The target is an LXG domain-containing protein: MEQQIHIMKRTLELSDTMGEALNHIKTQINEGHIENTIQLANDTMTAFVSIIQSMKAFLEELPANQIEIYTDTLVRSFDALITAYEQQQTGKILEILQFNVLPAYKNWRMELRKQLGPYIIS

The starting binder is a nanobody, numbered sequentially along its chain: QVQLVESGGGMVQPGGSLRLSCAASGFFFNYFYMSWVRRAPGKGPEWVSYISNFGDSTDYADSVKGRFTISRDNAKNTLYLQMNSLKPEDTALYYCARHKGIFGPSGLDIWGQGTQVTVSS

In silico complex, binder last:
């Protein structure tokens, strides 16, 4: 269905934008500019929630895959990141971002591209 | 820092209407399910309603279905409760509350101070 392909395309585009945002947040924190990251972190979290909601439109129609497992891992990583932001623990934010969030994001993005890519390529 | 502030309570006659607001700050509002909870005099907390991250899923306690409507404005970081056809038994302190984590009606971890709604003749 063409509507689901449009949603799949948007999902992949947003997931790539999330990666760019996460790397920029990491750079800004390493340079001592954590307060400059708050809006971008908010935008990244919003994109992630939007993707989860959008995946409801096509996820059940895909063959067996690991999207939900990797999504759950990334959710837990973001939950930890959010708590660290709320507590203003700069060192913990960087640790979680580097060792939990970014690895979980990479696995999640890889699975998304593997599963959705074939439907989108013309 | 993480804060929820309710407003819009007051005294109203039976059959009247009120709209409650809850201003959120200090956290990523869009990430969380939100709830309204009320506490009537001499009683424990009673869950009223929840709303999902983007407002596409809502649910209500049976006692308020059809009379109350939960909504949110993520651009303004604000949660709302429209209360119509109010009854004396709706008299309570109404709290805005945040759910733990990203999904669903899990435990509630952040609460406002509440806004008083009194329905009486």
């Amino acid at each position: 269905m063409e509507q689901q392909i449009h949603i799949m395309k948007r999902t992949l585009e947003l997931s790539d934008t999330m990666g760019e945002a996460l790397n920029h947040i990491k750079t800004q924190i390493n340079e001592g500019h954590i307060e400059n990251t708050i809006q971008l972190a908010n935008d990244t979290m919003t994109a992630f929630v939007s993707i989860i909601q959008s995946m409801k439109a096509f996820l059940e129609e895909l063959p067996a895959n690991q999207i939900e497992i990797y999504t759950d891992t990334l959710v837990r990583s973001f939950d930890a990141l959010i708590t660290a932001y709320e507590q203003q623990q700069t060192g913990k934010i960087l640790e979680i971002l580097q060792f939990n969030v970014l690895p979980a994001y990479k696995n999640w993005r890889m699975e998304l591209r593997k599963q959705l890519g074939p439907y989108i390529i013309s | 820092q993480v804060q929820l502030v309710e407003s819009g309570g007051g005294m109203v006659q039976p059959g009247g209407s009120l709209r409650l607001s809850c201003a959120a700050s200090g956290f990523f509002f869009n990430y969380f399910y939100m709830s309204w909870v009320r506490r009537a005099p001499g009683k424990g907390p009673e869950w009223v309603s929840y709303i999902s991250n983007f407002g596409d899923s809502t649910d209500y306690a049976d006692s308020v279905k059809g009379r109350f409507t939960i909504s949110r404005d993520n651009a303004k970081n604000t949660l709302y409760l429209q209360m119509n056809s109010l009854k004396p038994e709706d008299t309570a302190l109404y709290y805005c509350a945040r759910h733990k984590g990203i999904f669903g009606p899990s435990g509630l971890d952040i609460w406002g101070q509440g806004t008083q709604v009194t329905v009486s003749s």

Every structure and binding outcome described here is computationally predicted, not measured.

In what direction, if any, would F28Q move binding to the target? Sharply downward, according to the prediction. In the starting design, F28 of the binder's CDR1 loop rests against target residues A41, N42, M45, I82 and Y85. With glutamine there, the binder cannot be placed reliably, so its new contacts are unknown. A flexible, polar amide is probably a poor substitute for an aromatic ring on this largely hydrophobic patch. The starting design remains the parent.

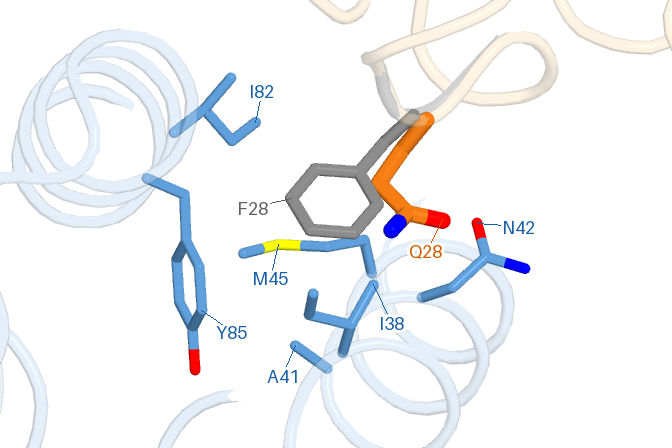
F28Q laid onto the parent's pose, with the old side chain gray, the new one orange and target residues including M45, I82 and Y85 blue. In every panel, a dashed line is a polar contact in that particular model; a bond that most other predictions lack is treated as absent in the text.

Does F54L give this binder better affinity for the target than the parent has? Yes, better predicted affinity. F54, in CDR2, lies across target residues T46, V49, S50 and Q53. Leucine keeps only V49 and Q53, and the binder's I102 also loses its contact with V49. The lost contacts do not explain the gain, though a smaller hydrophobic side chain may sit more comfortably on this partly polar surface. The mutant becomes the parent.

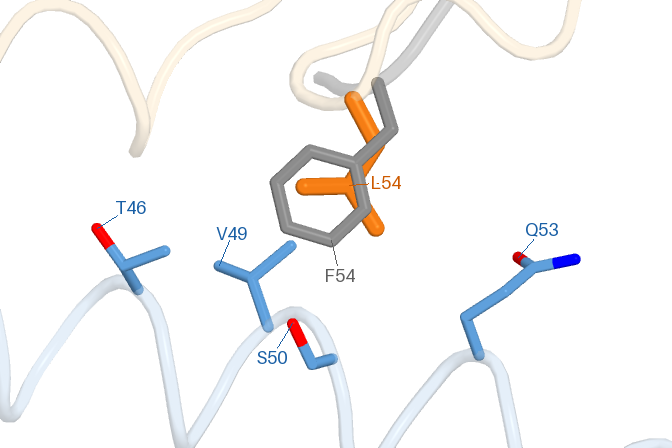
F54L beside target residues T46, V49, S50 and Q53.

How is the thermodynamic favourability of binding affected by I102W? It is predicted to go down. The parent's I102, in CDR3, leans on the target's V75, while tryptophan spreads over F48, V49, I52 and V75. Touching more hydrophobic surface is evidently not enough, perhaps because the loop has trouble accommodating such a bulky ring. I102 stays.

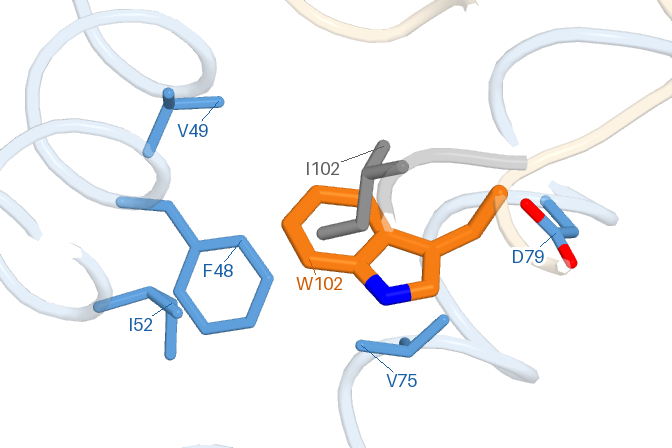
I102W among target residues F48, V49, I52, V75 and D79.

If Y31L were made, would you call the result a stronger or weaker binder? Stronger, as modelled. Y31, in CDR1, contacts the target's M45, V49, F78 and I82 and hydrogen-bonds to D79. Leucine touches just M45 and T46, but contacts change around it. The binder's F28 trades target residue A41 for I38, its N30 gains a hydrogen bond to the target's N42, and its I102 gains a backbone hydrogen bond with the target's D79 while letting go of V75. The binder's N53 also loses touch with the target's V49.

Removing the large tyrosine may let the loops settle into better hydrogen-bonding positions, which would outweigh what the ring itself contributed. Y31L is carried forward alongside F54L.

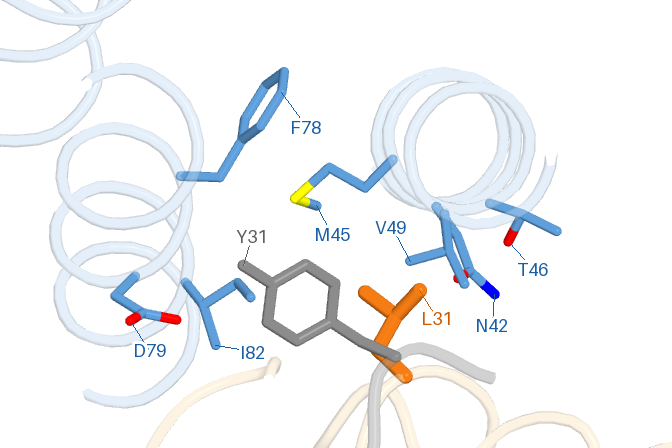
Y31L with target residues including N42, M45, T46, D79 and I82.

Where does the F103L mutant stand relative to the parent in binding the target? Ahead of it, in the prediction. F103, in CDR3, touches the target's I52 and V75, and leucine retains only V75. No new contact accounts for the improvement, but a compact aliphatic side chain may fit beside that valine more easily than a rigid ring does. The parent now carries Y31L/F54L/F103L.

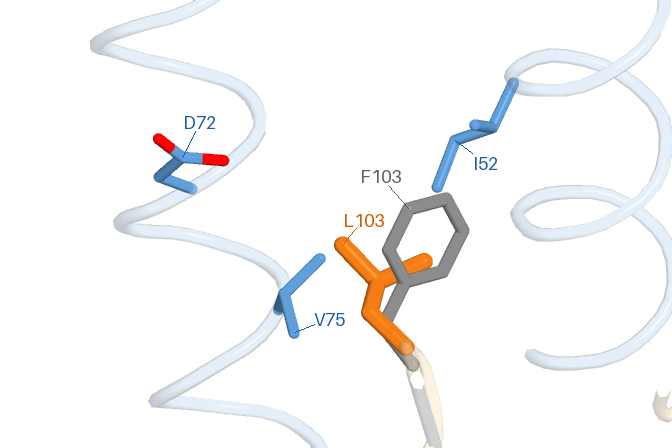
F103L near target residues I52, D72 and V75.

Which way, if at all, would F28Y move binding? Far downward, by the computed result. The parent's F28 nestles among target residues I38, N42, M45, I82 and Y85. Tyrosine keeps I38, N42 and M45 and adds a hydrogen bond to the backbone of I38, but it loses I82 and Y85. Accommodating the hydroxyl seems to draw the ring away from part of its hydrophobic seat, at a cost the new bond does not repay. F28 is retained.

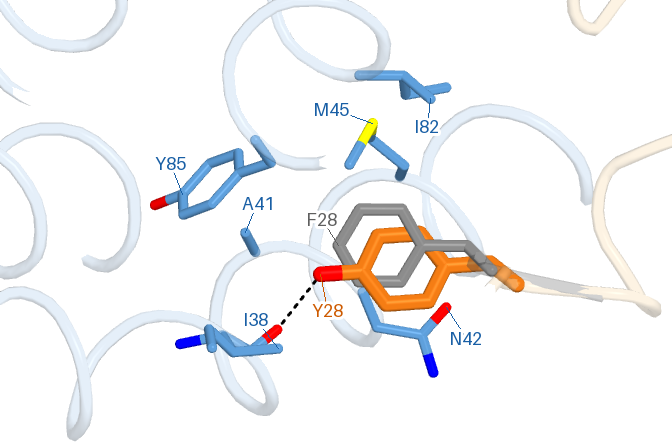
F28Y among target residues I38, A41, N42, M45, I82 and Y85.

Does N30S give the binder better affinity than the parent has? No, its predicted affinity is much poorer. N30, in CDR1, hydrogen-bonds to both N42 and T46 of the target, whereas serine bonds only to N42. Asparagine's amide offers a donor and an acceptor on separate atoms, and the shorter serine probably cannot span the same partners. The parent is unchanged.

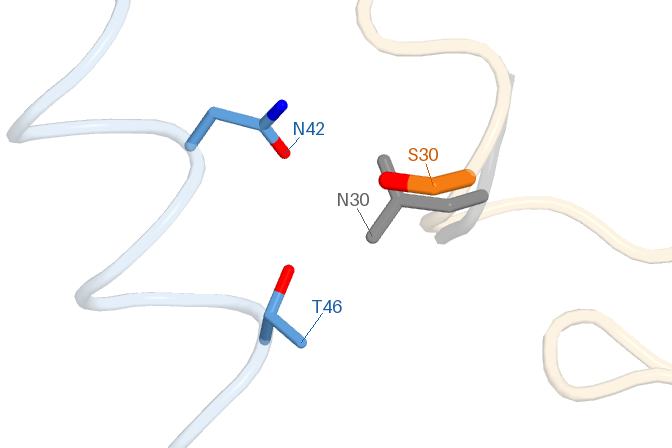
N30S beside target residues N42 and T46.

What does F28L do to the thermodynamic favourability of binding? It is expected to fall steeply. Of the target patch that the binder's F28 covers, from I38 and M45 across to I82 and Y85, leucine reaches only N42. Hydrophobic character alone therefore appears insufficient here, and the breadth and flat shape of the ring are likely to matter too. The mutation is dropped.

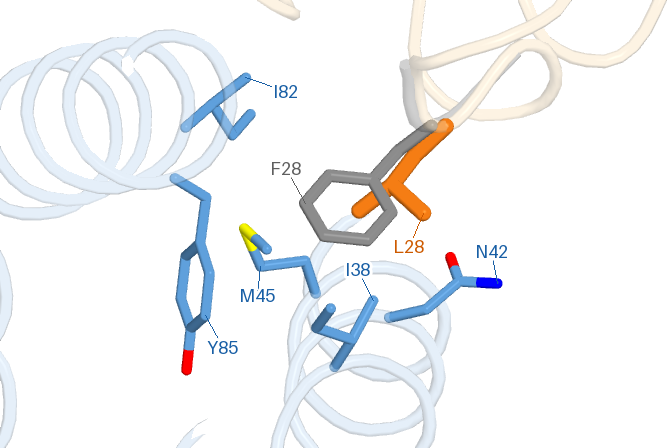
F28L among target residues I38, N42, M45, I82 and Y85.

Would I102N make a stronger or a weaker binder? A much weaker one, as predicted. In the current parent, I102 sits against the target's F48 and V75 and shares a backbone hydrogen bond with D79. Asparagine only grazes V75 and D79, and the binder's L31 loses contact with the target's T46. The two side chains are similar in size, so polarity is the likely problem. Taken with the tryptophan mutant, this suggests a site suited to a medium-sized hydrophobic residue, and I102 stays.

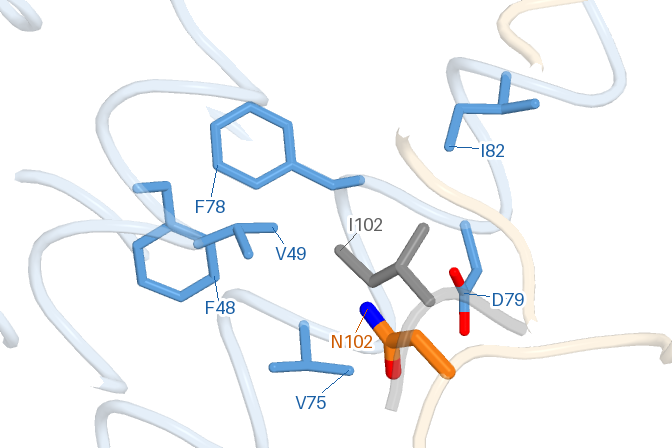
I102N with target residues including F48, V75 and D79.

Where does the L31I mutant stand against the parent in binding the target? Behind it, as modelled. The binder's L31 contacts target residues M45 and T46, while isoleucine keeps M45 and exchanges T46 for V49 and I82. The original tyrosine also touches V49 and I82, so reaching toward them seems to bring no net advantage from this position. Isoleucine's branch close to the backbone may also suit the loop less well. L31 is kept.

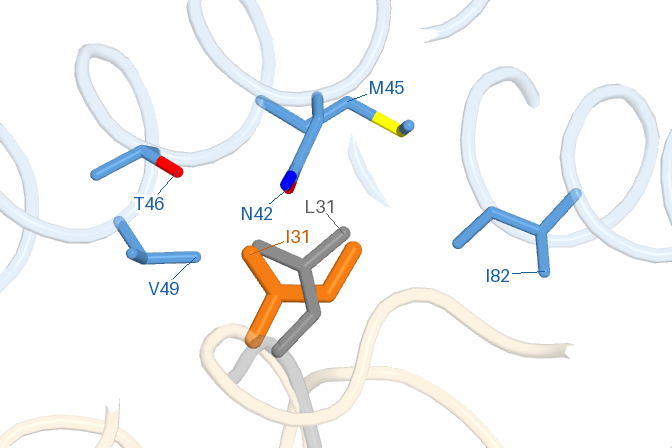
L31I beside target residues N42, M45, T46, V49 and I82.

In what direction, if any, would R98K shift binding? Downward, by a large predicted margin. R98, at the base of CDR3, forms a salt bridge with the target's E86. Lysine makes no lasting contact with the target, and the binder's framework residue V2 comes away from E86 as well. The positive charge is preserved, so the bridge probably depends on arginine's longer reach and broad guanidinium group. R98 remains.

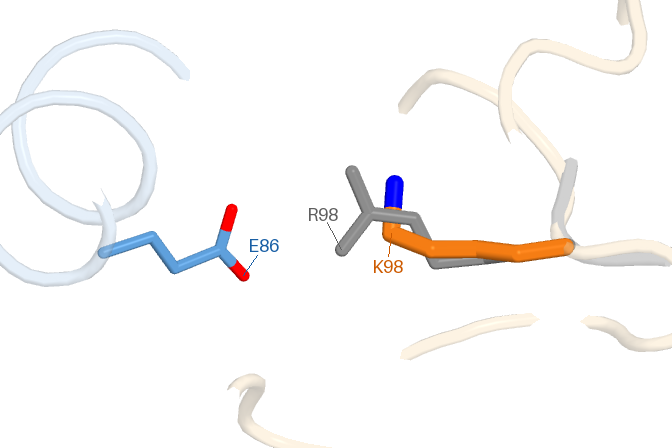
R98K near target residue E86.

Does N30L improve on the parent's affinity for the target? No, the expected affinity is far poorer. Leucine is roughly the size of the binder's N30, but its side chain cannot hydrogen-bond to the target's N42 and T46. No dependable binding pose emerges, so there are no new contacts to inspect. Together with the serine result, this points to a need for both polarity and reach. The parent keeps N30.

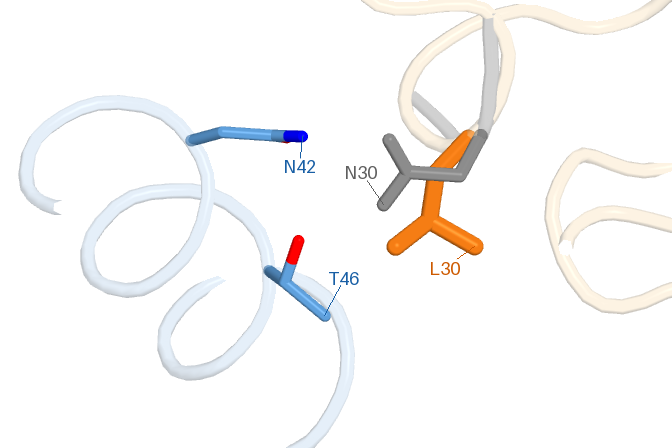
N30L laid onto the parent's pose, beside target residues N42 and T46.

How does R98S affect the thermodynamic favourability of binding? It drops greatly in the prediction. Short, uncharged serine loses the salt bridge to the target's E86 and finds no stable partner in its place. The binder also shifts on the target: its V2 and F27 part from E86, and its F28 parts from the target's I38. Arginine thus appears to help hold the whole binder in position, and it stays.

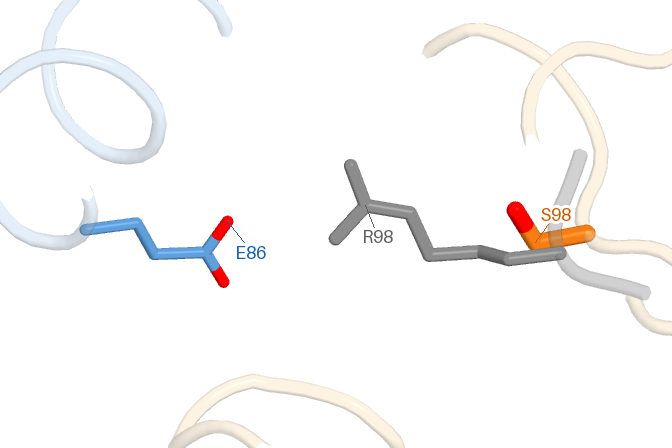
R98S near target residue E86.

If L103V were made, would you call the binder stronger or weaker? Neither; it is predicted to be comparable to before. Leucine and valine at this CDR3 position both touch the target's V75. A modest aliphatic side chain seems sufficient for that contact, with little dependence on its exact length. With no clear gain, the parent keeps L103.

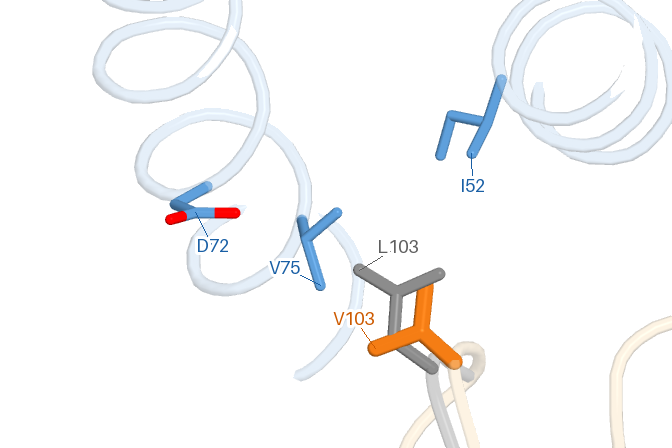
L103V near target residues I52, D72 and V75.

Where does the F27V mutant stand relative to the parent in binding? About level with it, as computed. F27, in CDR1, lies against the target's E86. Valine instead touches the target's I38 and makes a backbone hydrogen bond with N42, while the binder's F28 picks up contact with E86. These gains and losses may roughly cancel, suggesting that this ring is more replaceable than its neighbour. The mutation is not carried forward.

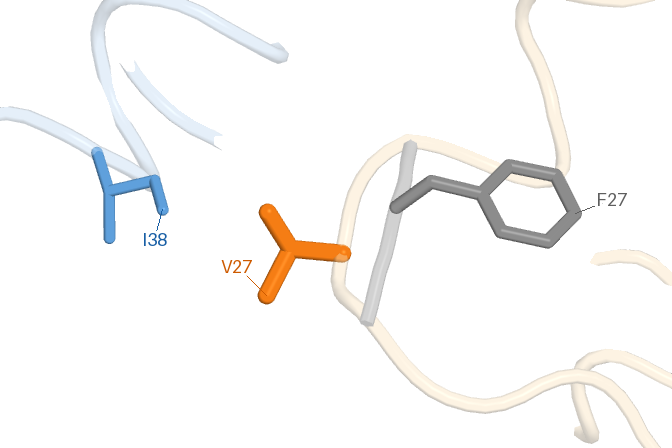
F27V beside target residue I38, with the parent laid onto the mutant's pose.

The best design overall carries Y31L/F54L/F103L. It is predicted to bind far better than the starting design, with a confidently modelled interface on the target's helices.

Its sequence is: QVQLVESGGGMVQPGGSLRLSCAASGFFFNLFYMSWVRRAPGKGPEWVSYISNLGDSTDYADSVKGRFTISRDNAKNTLYLQMNSLKPEDTALYYCARHKGILGPSGLDIWGQGTQVTVSS

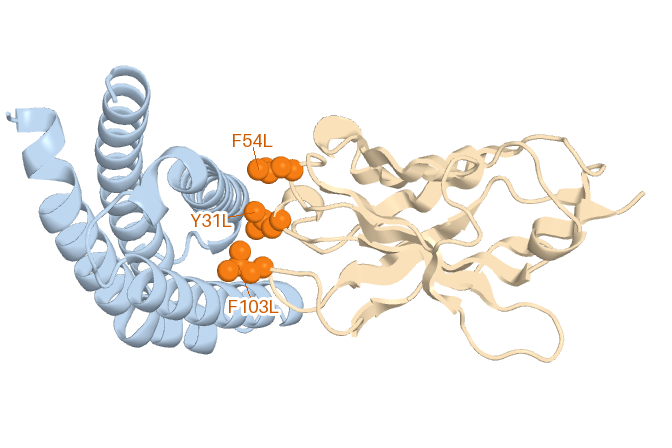
The whole final complex, with the target pale blue, the binder pale orange and the side chains of Y31L/F54L/F103L as orange spheres.

Against this target, the predictions favour an interface carried by binder positions 28, 30, 98 and 102. They favour phenylalanine at 28 to cover the target's I38, N42, M45, I82 and Y85, and asparagine at 30 to bridge its N42 and T46. Arginine at 98 pairs with the target's E86, and a medium-sized hydrophobic residue, isoleucine, suits 102 beside the target's F48 and V75. The binder's F32 also touches the target's I82, and its D56 hydrogen-bonds to the target's Q53, but no mutant tests their importance.

Around these anchors, the predictions prefer leucine to the original aromatic residues at binder positions 31, 54 and 103, and they tolerate valine at 27 or 103. They argue against adding polarity or removing the ring at 28, giving up the amide at 30, using lysine or serine at 98, placing a bulky or polar side chain at 102, and swapping leucine for isoleucine at 31. Here, predicted binding seems to depend more on the shape and chemistry of each side chain than on how much of the target it touches.